Interviewer: The target is lactoylglutathione lyase: MKPFLEHLNMTSTDVDETVRFLMTAMPEFSIRGAGGGEKAQRWVHVGTDDSYLCIEDRGATERGPHRPYVHPGMNHMGFVVSDSAALAKRMQEAGYKQGAKYLDHPHRHRYYFFDHDGNEYEFVEYFSEDPSEKNKYES

The starting nanobody, numbered sequentially along its chain, is: QLQLVESGGGLVQAGGSMRLSCAASRNIIDMEVGWHRQAPGKQRELVAKIYYDNAYYADSVKGRFTISRDNTKNTVYLQMNSLKVEDTAVYYCAAYDMRSGELYWGQGTQVTVSS

Structure prediction before any mutation:
């Protein structure tokens, strides 16, 4: 078995809203498990059979001072999706903040959205199964 | 504590339509609610699920079945169109309460599709 990214663990100011964001973008995701109380210390695992995000309530009420693309740390998360245009429409209709979009690459489309805590997510749809086309960078 | 009661099953001819209902004993707006089915001799399988306004369908039913919810009635529906003999099963409603981690099941309703 080759190594793969099995999960990410993140803190949210509102676990329910983070789960709603993820499942609005990717209805293929399921709630794999949940635990803790109805207050702080809640956790939810949301994803597929093979990989997931763990969303935790640690009592935080706001995002910390970390600035993506400036401070060391995570900038965004990327997900492969099957219908990026339909995804973008669902996210827009739900009122989520949209970031960049790149629709001019011959073999992929990319959309970016922010959750309520300011985390950035990239959603990429590929139109080729050929690695030489999928992985081609724009000049 | 949550009770789920399915209704609307029965006998239908292939090509026909049927609507299942899952009535919950309390508010389920923040739960993941789904329909599962179990044909004789087979494992129970997910058919469709809904979380708020976001629906997912198994490939075998996509385009033929529609899941929806009425939060004022605490009810989730499964509209089944273009029914096939292969859709014959006991259909179960399930609700997953992600606050408690509890999974609730209904008792099931039989759907029989005749040729």
């Amino acid at each position: 078995m080759k190594p793969f990214l099995e999960h990410l663990n993140m803190t949210s100011t509102d676990v329910d809203e983070t789960v709603r964001f993820l499942m609005t973008a990717m209805p293929e995701f399921s709630i794999r498990g949940a635990g803790g109380g109805e207050k702080a210390q809640r956790w939810v695992h949301v994803g597929t059979d093979d990989s997931y995000l763990c969303i935790e309530d640690r009592g935080a009420t706001e995002r910390g001072p970390h600035r993506p693309y400036v401070h060391p740390g995570m900038n965004h998360m990327g997900f492969v999706v099957s219908d990026s245009a339909a995804l973008a429409k669902r996210m827009q209709e739900a009122g989520y903040k949209q970031g960049a979009k790149y629709l001019d690459h011959p073999h992929r489309h990319r959309y970016y959205f922010f959750d309520h805590d300011g985390n950035e997510y990239e959603f990429v749809e590929y139109f080729s199964e050929d690695p030489s086309e999928k992985n081609k960078y724009e000049s | 504590q949550l009770q789920l009661v399915e209704s609307g099953g029965g006998l239908v001819q292939a090509g026909g339509s049927m609507r299942l209902s899952c009535a919950a004993s309390r508010n389920i707006i923040d739960m993941e609610v789904g329909w599962h089915r179990q044909a004789p001799g087979k494992q129970r399988e997910l058919v469709a699920k809904i979380y708020y306004d976001n629906a997912y369908y198994a490939d075998s039913v996509k385009g033929r079945f529609t899941i929806s919810r009425d939060n004022t009635k605490n009810t989730v529906y499964l509209q089944m169109n273009s029914l096939k003999v292969e859709d014959t099963a006991v259909y179960y409603c399930a609700a997953y309460d992600m606050r408690s981690g509890e999974l609730y099941w209904g008792q099931g309703t039989q759907v029989t599709v005749s040729s």

All structures and binding outcomes here are predicted by computation, not measured.

What does the first trial, Tyr96His in the binder's CDR3, do?

Designer: It ranks lower than the starting design, which remains the baseline. Tyr96 rests against the target's strand residues Ile31 and Gly33 and hydrogen-bonds to the backbone of Ala34. The histidine variant has no reliable predicted placement, but its shorter side chain may be unable to span those contacts.

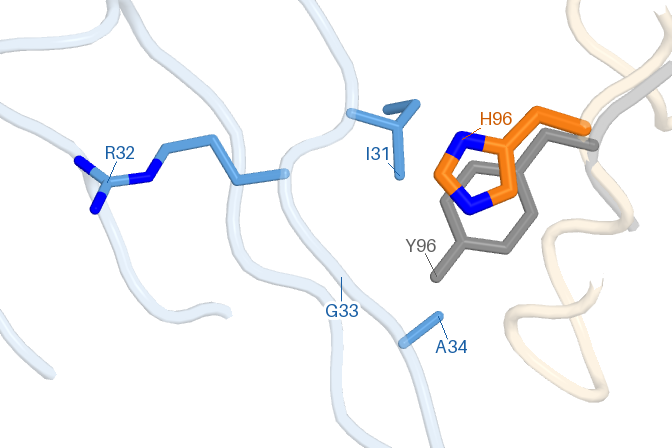
Tyr96His beside target Ile31, Arg32, Gly33 and Ala34, with the old side chain gray, the new one orange and target residues blue. The close-ups each come from a single predicted structure, whose polar contacts are dashed; the discussion ignores those that don't recur across predictions.

Interviewer: How about Asn54Thr + Met98Lys, in CDR2 and CDR3?

Designer: The pair scores far below the baseline. Asn54 touches the target's helical Met23 and Thr24, hydrogen-bonding to the latter, while Met98 lies against target Asp16, Val19, Ile31 and Val44. The new contacts are uncertain. A charge in that largely hydrophobic patch could be costly, though this trial cannot separate the mutations.

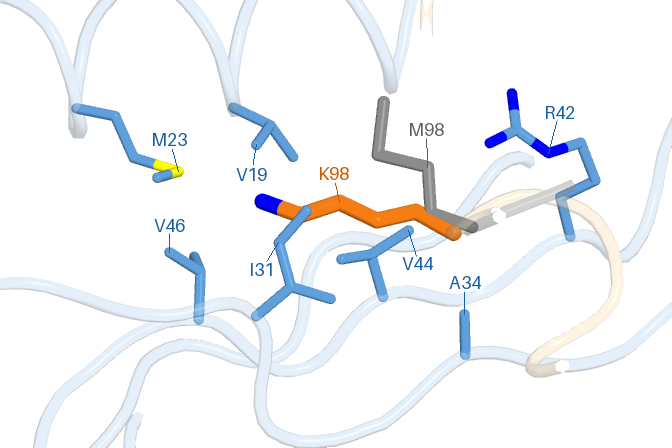
Met98Lys laid onto the earlier design's pose, near target Val19, Ile31, Arg42 and Val44.

Interviewer: And Tyr52Gln, in CDR2?

Designer: It is predicted to be very harmful. Tyr52 leans on Arg20 in the target's helix, and with glutamine the binder's position becomes unclear. An aromatic ring offers arginine a broad, flat surface that a flexible amide probably cannot replace.

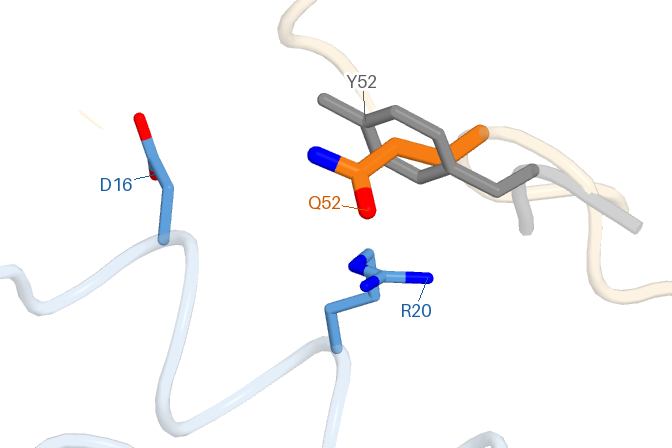
Tyr52Gln with target Asp16 and Arg20.

Interviewer: What happens with Met98Tyr?

Designer: It ranks far higher and becomes the baseline. Tyrosine keeps methionine's contacts with target Ile31 and Val44, trades Val19 for Ala34, and hydrogen-bonds to Asp16, which methionine only touches. A ring with a polar tip seems to suit this hydrophobic patch bordered by an acid. Elsewhere, binder Arg99 settles against Asp16, and binder Lys49 swaps its packing against target Ser30 for a hydrogen bond while losing its bond to the Pro27 backbone.

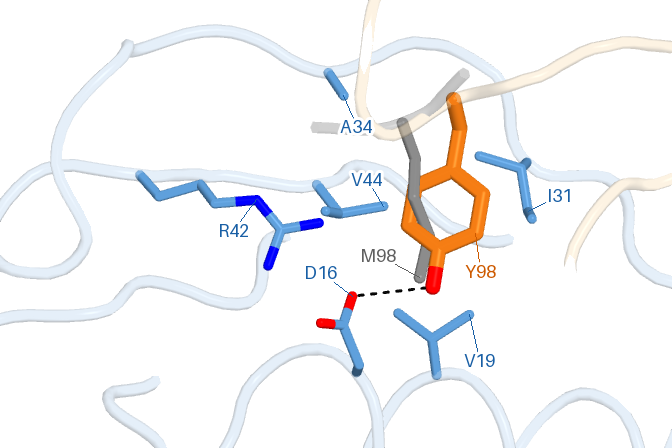
Met98Tyr among target Asp16, Val19, Ile31, Ala34 and Val44.

Interviewer: With Tyr98 carried forward, how does Asn54Glu + Tyr98Lys fare?

Designer: Far below the baseline. It removes both Asn54, which hydrogen-bonds to target Thr24 and touches Pro27, and the tyrosine that bonds to Asp16. No dependable arrangement emerges for the charged replacements, and either could be responsible.

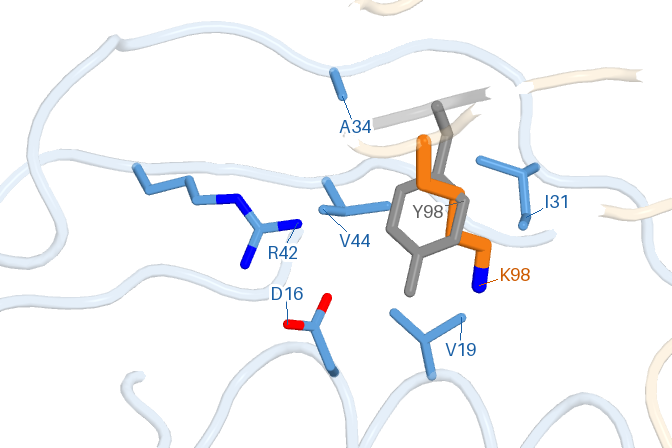
Tyr98Lys from the paired mutations, overlaid on the earlier pose with target Asp16, Ile31 and Val44.

Interviewer: And Tyr98Lys alone?

Designer: That also ranks far lower, so lysine is enough to cause a large drop. It could in principle pair with target Asp16, but the prediction settles on no clear geometry. Losing the ring against Ile31, Ala34 and Val44, and bringing a positive charge near target Arg42, are plausible costs.

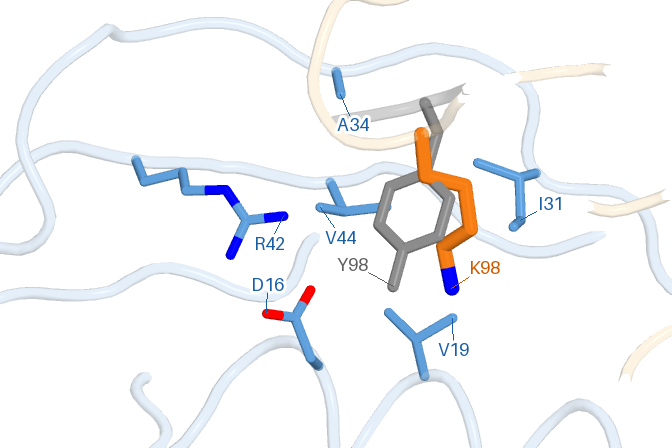
Tyr98Lys overlaid on the earlier pose, with target Asp16, Ile31, Ala34, Arg42 and Val44.

Interviewer: What about Arg99Thr, next door in CDR3?

Designer: This mutation is predicted to be strongly harmful. Arg99 forms a salt bridge with target Asp16, although it also sits close to the like-charged Arg42. Threonine's contacts cannot be assigned. Any relief from repulsion seems to be outweighed by losing arginine's reach and charge.

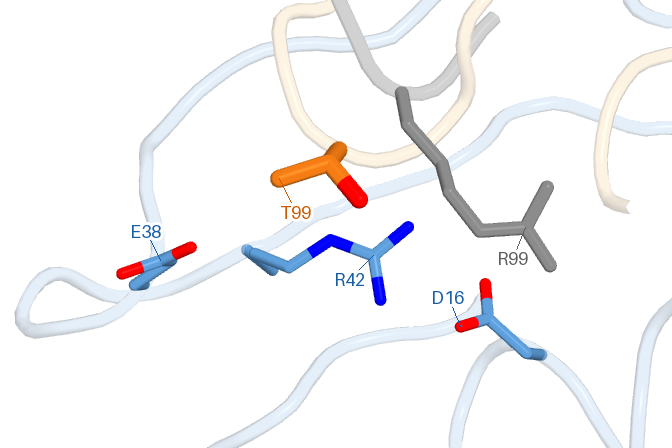
Arg99Thr near target Asp16, Glu38 and Arg42.

Interviewer: How does Glu32Gln + Gly101Ser, in CDR1 and CDR3, compare?

Designer: It scores above the baseline, and both mutations are carried forward. Gln32 keeps glutamate's hydrogen bond to the backbone of target Ile31 and adds packing against that residue. Ser101 hydrogen-bonds to the backbone of target Ala34, where glycine makes no lasting contact. Binder Lys49 also regains its bond to Pro27. Both neutral polar groups look suited to exposed strand backbone, but neither can take the credit alone.

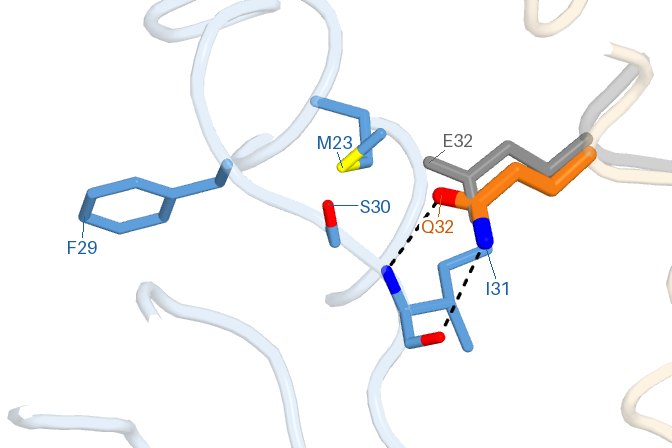
Glu32Gln beside target Met23, Phe29, Ser30 and Ile31.

Interviewer: From there, what does Gln32Arg do?

Designer: The design ranks much lower. Glutamine fits closely against target Ile31 and its backbone, whereas the arginine variant cannot be placed with confidence. A longer, charged side chain may not fit that space.

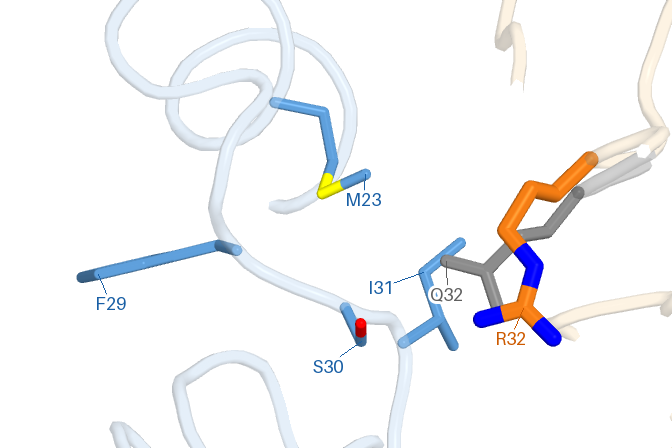
Gln32Arg superimposed on the earlier pose, with target Met23, Phe29, Ser30 and Ile31.

Interviewer: What is the result for Tyr51Trp + Tyr98His, in CDR2 and CDR3?

Designer: Together they are predicted to be very harmful. Tyr51 nestles against target Val19, Arg20, Met23 and Ile31, where tryptophan may be too bulky. Histidine may fall short of Tyr98's reach to target Asp16. Both ideas are tentative, since the mutations come together and their modelled geometry is unreliable.

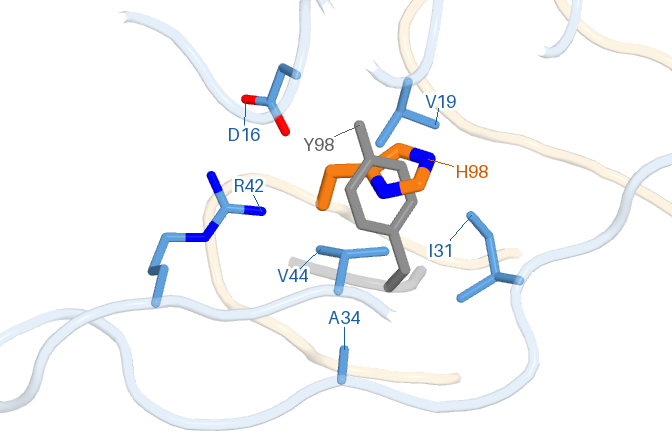
Tyr98His among target Asp16, Ile31, Ala34 and Val44.

Interviewer: And Tyr98Asn?

Designer: It scores far below the baseline. Asn98 still touches target Ile31, but loses tyrosine's hydrogen bond to Asp16 and its contacts with Ala34 and Val44. Binder Arg99 also stops packing against Asp16, and new contacts from binder Gln32 and Lys49 to target Ser30 do not compensate. A small polar group apparently cannot fill this site.

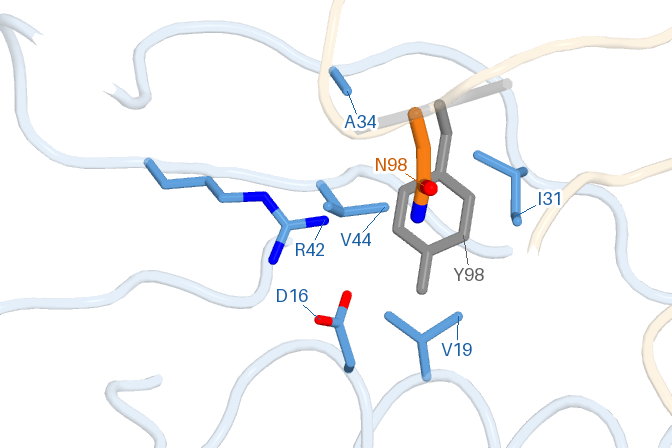
Tyr98Asn with target Asp16, Ile31, Ala34 and Val44.

Interviewer: Where does Ala55Leu + Tyr98Phe land?

Designer: It ranks far lower. Ala55, in CDR2, only grazes target Pro27, and leucine adds bulk there. Phenylalanine keeps the ring at 98 but lacks the hydroxyl that bonds to target Asp16. Without a trustworthy structure or either single mutation, the loss cannot be pinned on that hydroxyl.

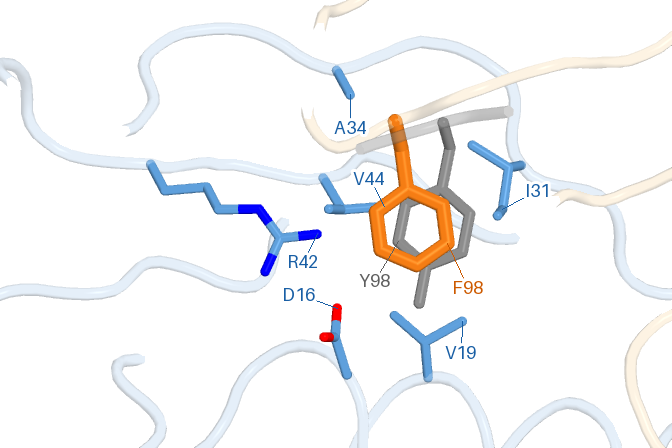
Tyr98Phe near target Asp16, Val19, Ile31 and Val44.

Interviewer: What does Lys49Met do in CDR2?

Designer: It is predicted to be highly harmful. Lys49 donates hydrogen bonds to the backbone of Pro27 and Phe29 in a target loop. Where methionine would sit is unclear, but it has similar length and no side-chain donor, which suggests that lysine's amino group matters.

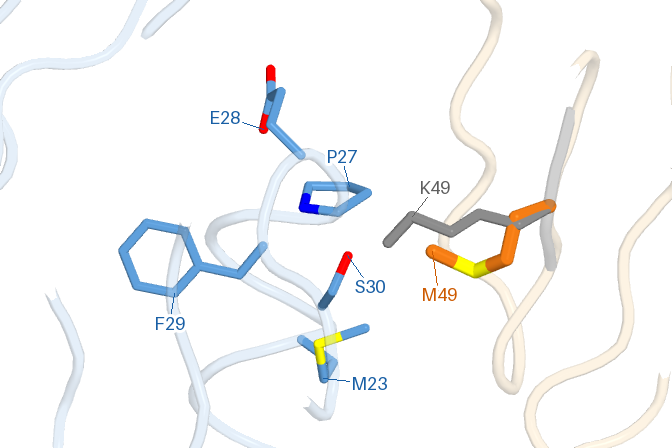
Lys49Met laid onto the earlier pose, beside target Pro27, Glu28, Phe29 and Ser30.

Interviewer: And Tyr56Phe, also in CDR2?

Designer: That is predicted to be harmless, ranking about level with the baseline, which keeps its tyrosine. Either ring lies against target Pro27 and Glu28, so the hydroxyl appears dispensable. Binder Lys49 loses its bond to the Pro27 backbone with no evident cost.

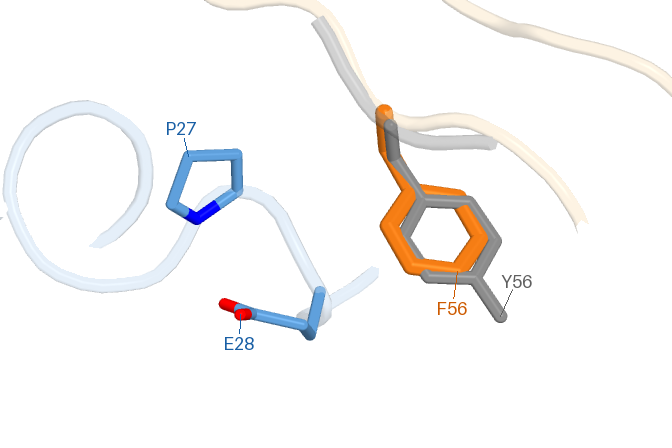
Tyr56Phe with target Pro27 and Glu28.

Interviewer: How about Lys49Tyr?

Designer: It scores far below the baseline, with no well-defined binding arrangement. Tyrosine can donate a hydrogen bond, but its rigid ring probably cannot present it to the target's Pro27 and Phe29 backbone as lysine does. As with methionine, the positive charge is also gone.

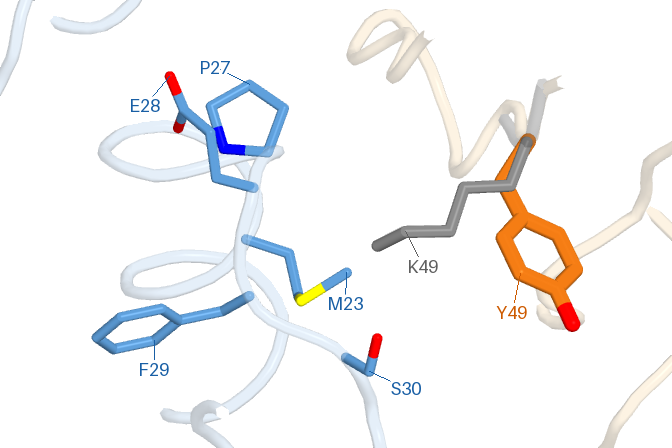
Lys49Tyr superimposed on the earlier pose, near target Met23, Pro27, Phe29 and Ser30.

Interviewer: What comes of Tyr51Phe?

Designer: It is predicted to be helpful, and this design becomes the baseline. Phenylalanine keeps the contacts with target Val19, Met23 and Ile31 and gives up Arg20, while binder Lys49 loses its bond to Pro27. No gained contact explains the improvement. The ring's remaining partners are all hydrophobic, so shedding a hydroxyl may make it easier to bury.

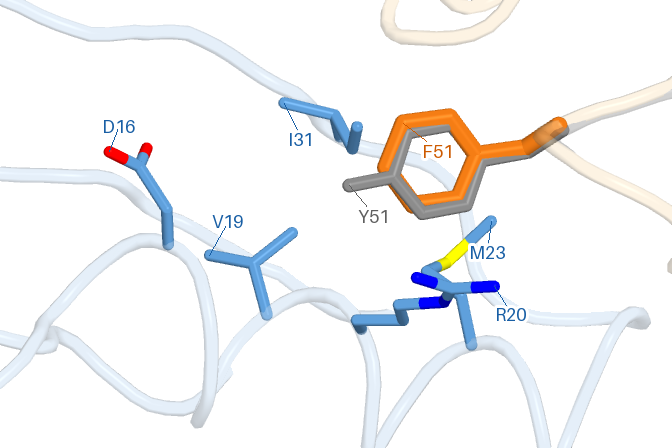
Tyr51Phe among target Val19, Arg20, Met23 and Ile31.

Interviewer: On that baseline, what about Phe51Trp + Tyr96Trp?

Designer: The pair ranks much lower, and its contacts are unresolved. Phe51 and Tyr96 both touch target Ile31, so larger rings could crowd that area, and Tyr96's bond to the Ala34 backbone is at risk. Neither tryptophan is tested alone.

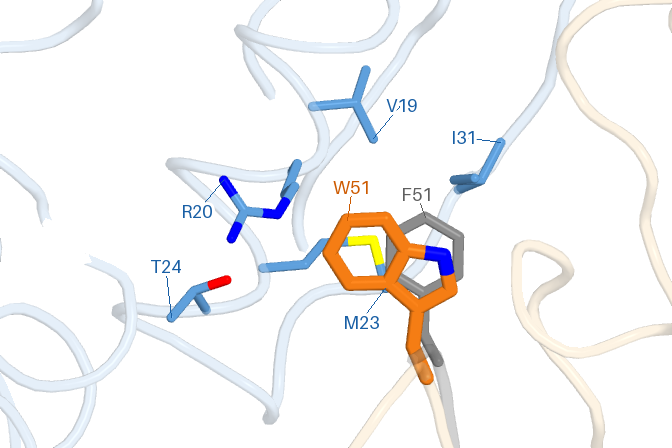
Phe51Trp beside target Val19, Arg20, Met23, Thr24 and Ile31.

Interviewer: And Tyr96His + Arg99Ser?

Designer: It scores far below the baseline. Tyr96 lies along target Ile31, Gly33 and Ala34, and Arg99 touches Asp16, though without a salt bridge in this baseline. The variant gives no convincing pose, but both replacements are shorter and may lose their reach. That fits the earlier drops with Tyr96His and Arg99Thr.

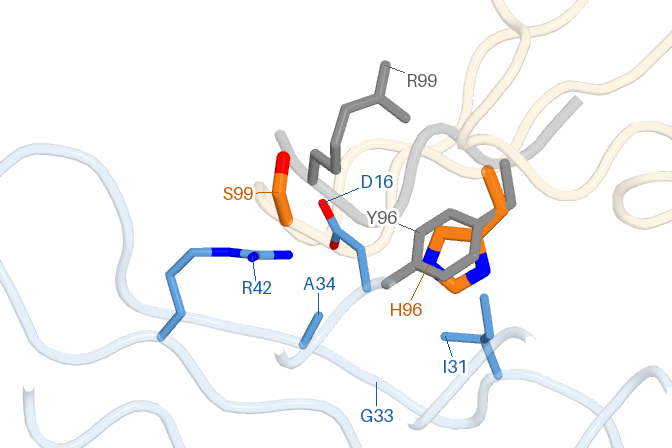
Tyr96His + Arg99Ser with target Asp16, Ile31, Gly33, Ala34 and Arg42.

Interviewer: Which design ranks highest overall?

Designer: The one carrying Glu32Gln + Tyr51Phe + Met98Tyr + Gly101Ser, which scores far above the start and has a confidently predicted interface. Its sequence is: QLQLVESGGGLVQAGGSMRLSCAASRNIIDMQVGWHRQAPGKQRELVAKIFYDNAYYADSVKGRFTISRDNTKNTVYLQMNSLKVEDTAVYYCAAYDYRSSELYWGQGTQVTVSS

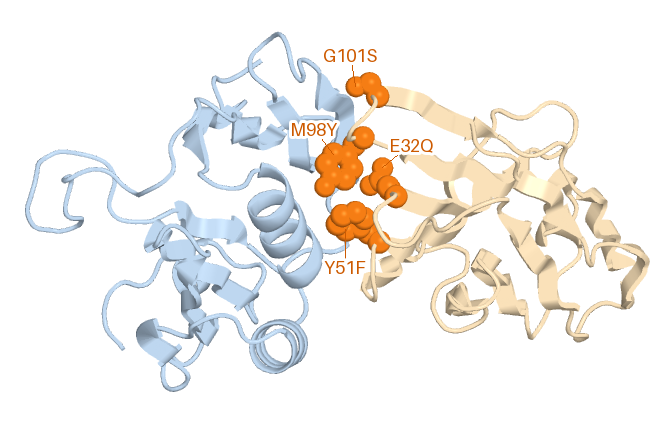
The whole final complex, with the target pale blue, the binder pale orange and side chains that differ from the start as orange spheres.

Interviewer: What does this target want from a binder?

Designer: The predictions favor aromatic rings around target Ile31, each matched to its surroundings. At binder position 98, tyrosine gives the largest predicted gain, covering hydrophobic strand residues while bonding to target Asp16. Position 51 prefers phenylalanine against target Val19 and Met23. Tyrosine is favored at 96, along the strand, and at 52, against target Arg20, while 56 accepts either tyrosine or phenylalanine.

Around those rings, they favor polar side chains that reach a partner: Lys49 to the target's loop backbone, Arg99 to its Asp16, and Gln32 and Ser101, supported only as a pair, to its strand backbone. Binder Asn54 bonds to target Thr24, but its own contribution is never isolated.

They weigh against lysine or asparagine at 98, arginine at 32, methionine or tyrosine at 49, and the shorter replacements tried at 52, 96 and 99. Tryptophan at 51 or 96 also looks risky, although that evidence comes only from paired mutations.